User: The target is a putative bacterial endonuclease containing a URI domain: MHTESYVYLLTNKHNNVLYTGVTHDLIRRVYEHKNKLVAGFTQKYNVDRLVYFEVCSGIVMAIEREKQVKGWS
The starting antibody Fv, numbered sequentially along each chain, is: VH: EVQLLESGGGLVQPGGSLRLSCAASGFTIDDHGMAWVRQAPGKGLEWVSLLYVSLGFTYYADSVKGRFTISRDNSKNTLFLQMNRLRVEDTAVYFCVRQRKSSSFGIDLWGRGTLVTVSS VL: DIQMTQSPSTLSASVGDRVTMTCRASQTVYKLLAWYQQKPGKAPKLLIYQASSLQSGIPSRFSGSGSGTEFTLTISSLQPDDVATYYCQQLIGGKTFGLGTKVEIK
Where is the site?

Advisor: It centres on the target's strand residues Arg49 to Val55, with the His14 to Leu18 loop, Trp72 and neighbouring helices around them. All structures and outcomes here are predictions, with no binding measured. Each step is compared with the reference, the best design so far.

User: What happens with VH serine 102 to alanine, VH serine 104 to isoleucine and VL isoleucine 92 to proline?

Advisor: The modelled interface deteriorates sharply. In CDR-H3, the two serines make backbone hydrogen bonds to target Val55 and Phe53, while Ile92 in CDR-L3 rests on target Val51. The variant cannot be placed reliably. Proline or a branched side chain might distort these loops, but the effects are inseparable.

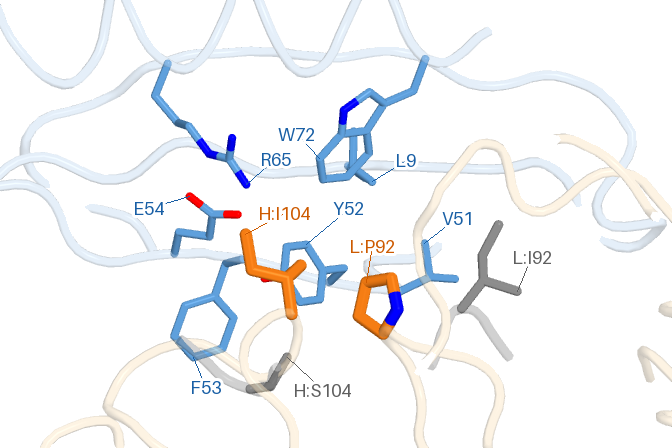
VL isoleucine 92 to proline and VH serine 104 to isoleucine are overlaid on the reference pose near target Val51 and Phe53, with old side chains gray, new ones orange and target residues blue. The close-ups each come from a single predicted structure, whose polar contacts are dashed; the description keeps to bonds found in a majority of the models.

User: And VH phenylalanine 57 to threonine?

Advisor: It is predicted to be harmful. This CDR-H2 ring lies against target Leu50, and with threonine the pose becomes uncertain. A small polar side chain probably covers that hydrophobic spot poorly.

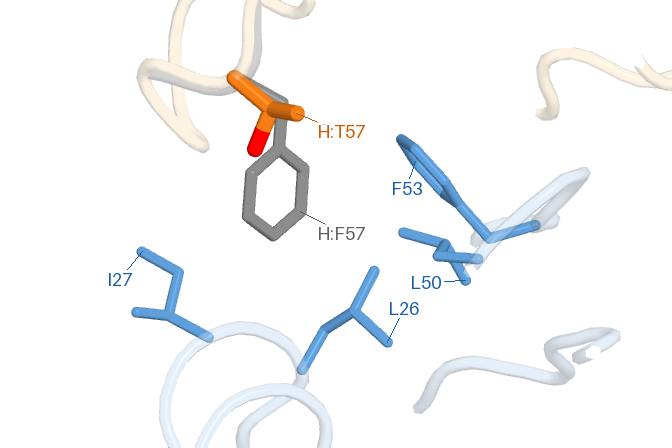
VH phenylalanine 57 to threonine is overlaid on the reference pose near target Leu50 and Phe53.

User: How about VL tyrosine 30 to phenylalanine?

Advisor: The mutation is predicted to be neutral. This CDR-L1 ring keeps target Leu18 and Trp72 but loses Ser73. Other contacts shift, including a new salt bridge between VH Lys101 and target Glu4, with no net benefit. The hydroxyl seems dispensable.

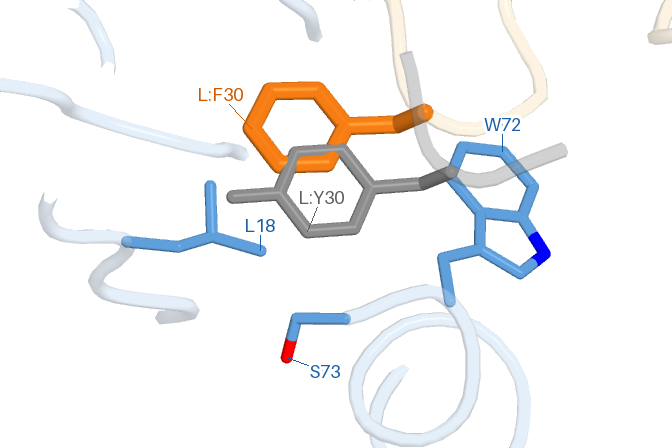
VL tyrosine 30 to phenylalanine is shown with target Leu18, Trp72 and Ser73.

User: What about VH tyrosine 52 to phenylalanine?

Advisor: It is predicted to be harmless, though no gain. Either ring meets target Phe53 from CDR-H2, suggesting that the contact relies on the aromatic surface.

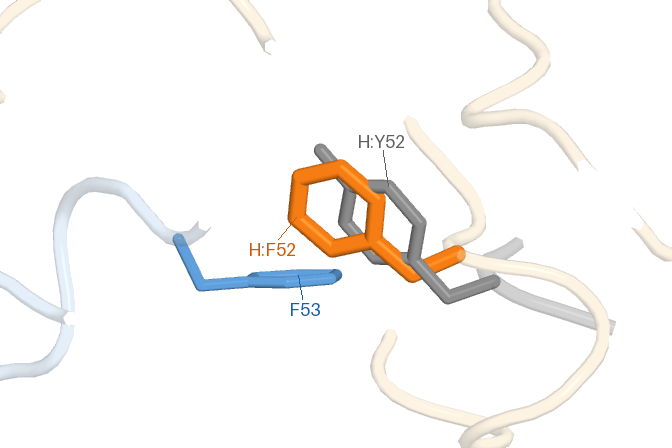
VH tyrosine 52 to phenylalanine is shown beside target Phe53.

User: And VL leucine 32 to isoleucine?

Advisor: The score is essentially unchanged. Both isomers offer a hydrophobic surface from CDR-L1 to target Tyr52 and Trp72. VH Ser103 loses contact with target Glu54, at no evident cost.

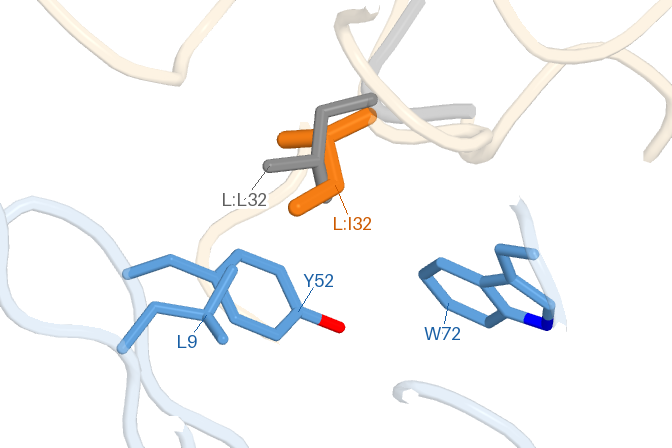
VL leucine 32 to isoleucine is shown with target Leu9, Tyr52 and Trp72.

User: What of VH tyrosine 52 to tryptophan, VH phenylalanine 105 to lysine and VL glutamine 27 to tyrosine?

Advisor: Together they are predicted to be neutral. VH Trp52 still meets target Phe53, but Lys105 in CDR-H3 gives up phenylalanine's contact with target Tyr52. In CDR-L1, Tyr27 trades hydrogen bonds to the target backbone at His14 and Asn15 for ones at Asn16 and Val17, and also touches Leu18. Gains and losses may cancel, and the starting design remains the reference.

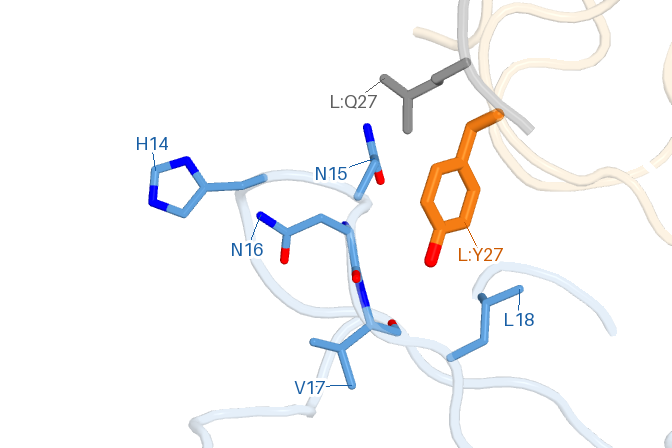
VL glutamine 27 to tyrosine is shown along target His14 to Leu18.

User: And VH phenylalanine 105 to leucine, VL leucine 91 to histidine and VL isoleucine 92 to leucine?

Advisor: This variant is expected to be a stronger binder and becomes the reference. VH Leu105 retains target Tyr52, and His91 in CDR-L3, like leucine before it, only grazes target Val51. VL Leu92 reaches beyond Val51 to target Thr11 and Asn15, while VL Gln50 gains a hydrogen bond to target Glu54. The broader coverage may help, though no single mutation can be credited.

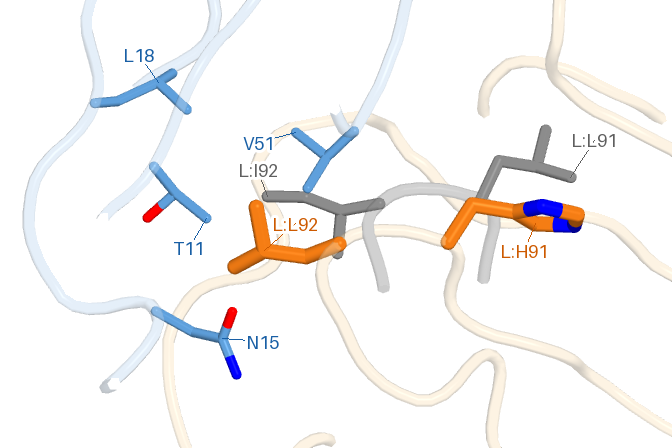
VL isoleucine 92 to leucine and leucine 91 to histidine are shown near target Thr11, Asn15 and Val51.

User: What about VH serine 104 to tryptophan, VL tyrosine 30 to tryptophan and VL glycine 93 to aspartate?

Advisor: The modelled interface improves, and all three carry forward. VH Trp104 keeps serine's backbone-to-backbone bond with target Phe53 and spreads across Leu50 to Phe53. VL Trp30 adds target Asn16 to its contacts. In CDR-L3, where glycine scarcely reaches the target, Asp93 forms a hydrogen bond to Asn15 and a salt bridge to Arg49. More buried surface and complementary charge could both contribute.

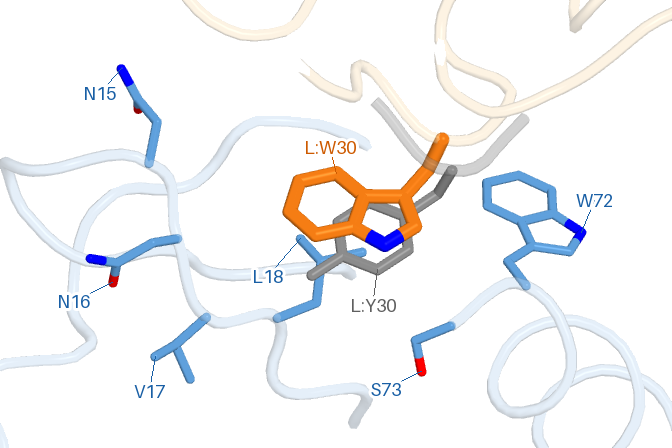
VL tyrosine 30 to tryptophan is shown with target Asn16, Leu18, Trp72 and Ser73.

User: And VH glutamine 99 to threonine, VL tryptophan 30 to tyrosine and VL aspartate 93 to serine?

Advisor: That combination is far inferior by the score. Neither residue at VH 99, in CDR-H3, has a stable target contact. VL Tyr30 loses target Asn16, and VL Ser93 keeps the bond to target Asn15 but cannot form the Arg49 salt bridge. VH Trp104 also loses its backbone bond to target Phe53. Either lost bond could matter.

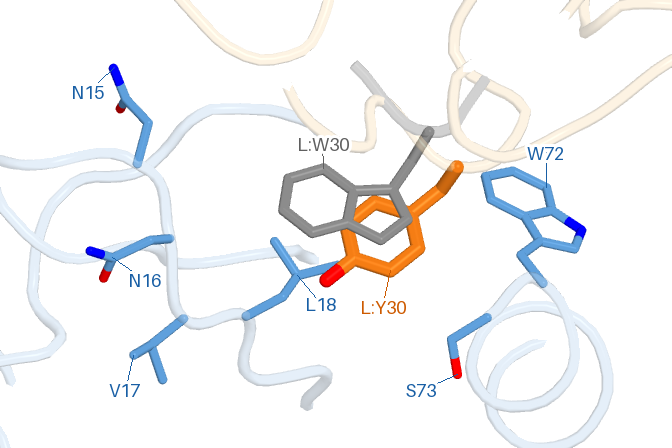
VL tryptophan 30 to tyrosine is shown with target Asn16, Leu18, Trp72 and Ser73.

User: What does VH serine 103 to lysine do?

Advisor: It is predicted to be strongly deleterious. This CDR-H3 serine sits against target Tyr52 and Glu54. Lysine keeps only Glu54 and brings its positive charge near target Arg65, while VL Gln50 loses its bond to Glu54. Repulsion and crowding are likely causes.

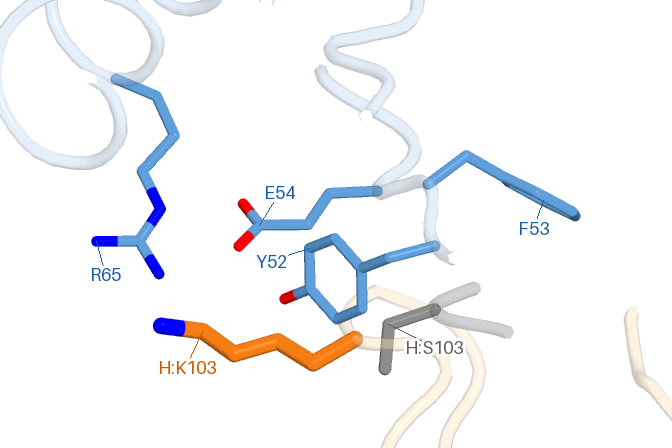
VH serine 103 to lysine is shown with target Tyr52, Glu54 and Arg65.

User: How about VH tyrosine 52 to leucine, VH serine 54 to tryptophan and VL leucine 92 to tyrosine?

Advisor: A much weaker binder is expected, with no dependable pose. The mutations remove the ring against target Phe53, add bulk where CDR-H2 skims target Ile27, and enlarge a leucine fitted against target Asn15 and Val51. Lost packing or clashes at any of them could be responsible.

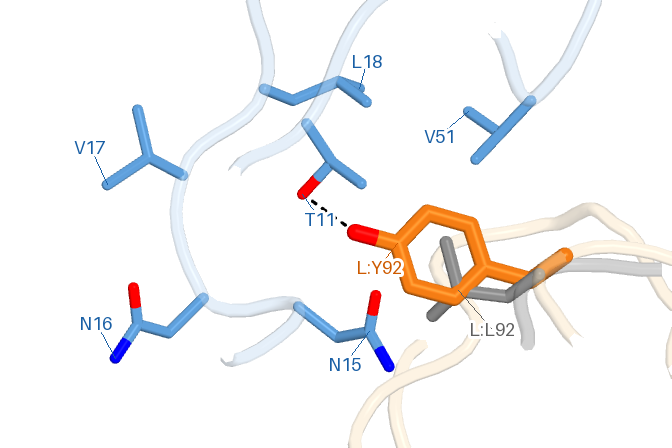
VL leucine 92 to tyrosine is shown near target Asn15 and Val51.

User: And VL lysine 95 to tyrosine?

Advisor: It is predicted to be helpful and joins the reference. Neither side chain at this CDR-L3 position makes a lasting target contact, so the contacts leave the gain unexplained.

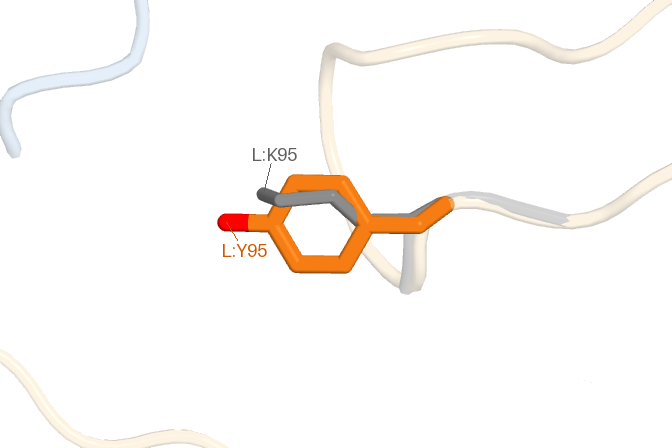
VL lysine 95 to tyrosine is shown, with no target residue close enough to draw.

User: What about VH leucine 55 to glutamate?

Advisor: The modelled interface deteriorates greatly, and the pose is no longer trustworthy. This CDR-H2 leucine nestles against target Leu26 and Phe53, a hydrophobic patch where burying a carboxylate is probably costly.

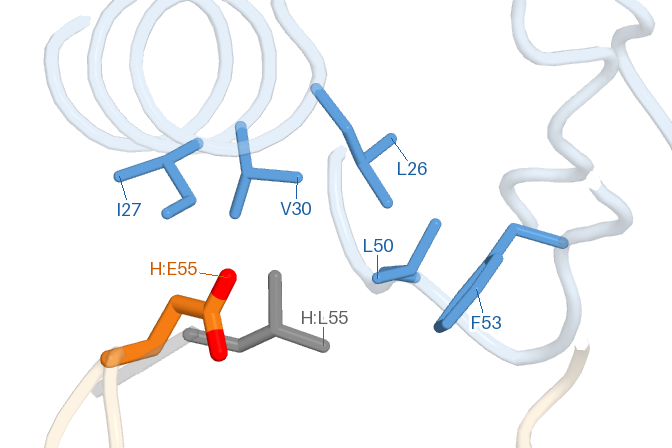
VH leucine 55 to glutamate is overlaid on the reference pose near target Leu26 and Phe53.

User: And VH serine 54 to isoleucine, VH glycine 56 to glutamate and VL histidine 91 to leucine?

Advisor: The set is predicted to be very harmful. VH Ile54 makes fuller contact with target Ile27, while Glu56, also in CDR-H2, finds no steady partner, just like glycine. In the current reference, VL His91 hydrogen-bonds to the backbone of target Val51, which leucine's side chain cannot do. That loss, or strain from replacing a flexible glycine, may outweigh the added packing.

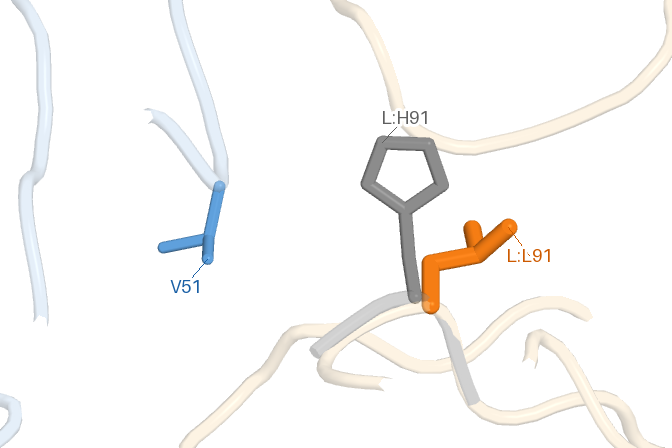
VL histidine 91 to leucine is shown beside target Val51.

User: What of VH leucine 105 to glutamine, VL leucine 32 to phenylalanine and VL aspartate 93 to glutamate?

Advisor: By the score, this variant is markedly inferior. VH Gln105 still touches target Tyr52, VL Phe32 adds target Leu9 and Val51, and VL Glu93 preserves the salt bridge. However, VH Trp104 and VL Gln27 lose their hydrogen bonds to the target backbone, and VL Trp30 loses target Trp72. The larger side chains may displace their neighbours.

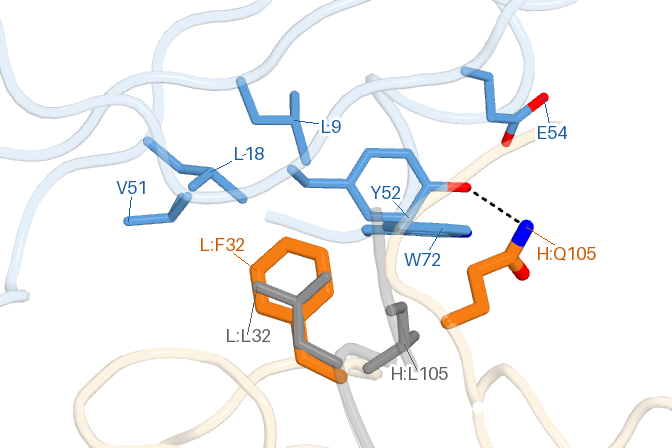
VL leucine 32 to phenylalanine and VH leucine 105 to glutamine are shown near target Leu9, Val51, Tyr52 and Trp72.

User: Which design is best overall?

Advisor: The reference with VL Tyr95 is far superior to the start by the score, with a confidently modelled interface. It also carries VH Trp104 and Leu105, and VL Trp30, His91, Leu92 and Asp93.
Its sequence is: VH: EVQLLESGGGLVQPGGSLRLSCAASGFTIDDHGMAWVRQAPGKGLEWVSLLYVSLGFTYYADSVKGRFTISRDNSKNTLFLQMNRLRVEDTAVYFCVRQRKSSWLGIDLWGRGTLVTVSS VL: DIQMTQSPSTLSASVGDRVTMTCRASQTVWKLLAWYQQKPGKAPKLLIYQASSLQSGIPSRFSGSGSGTEFTLTISSLQPDDVATYYCQQHLDGYTFGLGTKVEIK

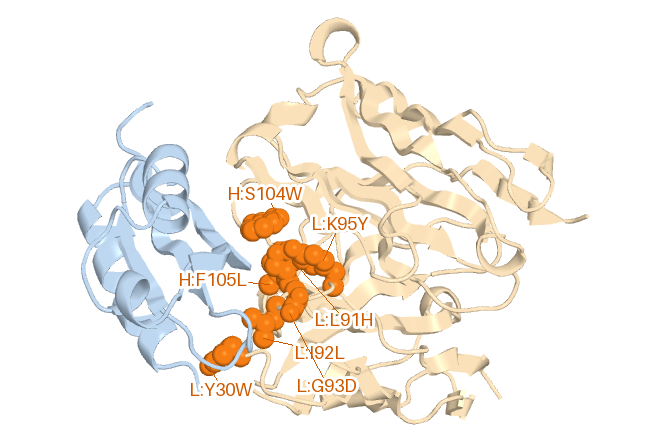
The final complex shows the target in pale blue, the binder in pale orange and side chains that differ from the start as orange spheres.

User: What does this target want from a binder?

Advisor: The predictions favor backbone hydrogen bonds from VH 102 and 104 to target Val55 and Phe53, surrounded by hydrophobic packing. That means an aromatic at VH 52, leucine at VH 55, phenylalanine at VH 57, an aromatic at VL 30 and leucine or isoleucine at VL 32, with a small serine at VH 103.

They also favor VH Trp104 and Leu105 along the target strand, VL His91 and Leu92 at target Val51, and VL Asp93 opposite target Arg49, although these are supported only in combination. VL Tyr95 is favored for unclear reasons.

They argue against positive charge at VH 103 near target Arg65, charged or small polar replacements at VH 55 and 57, and extra contacts that come at the expense of the backbone hydrogen bonds.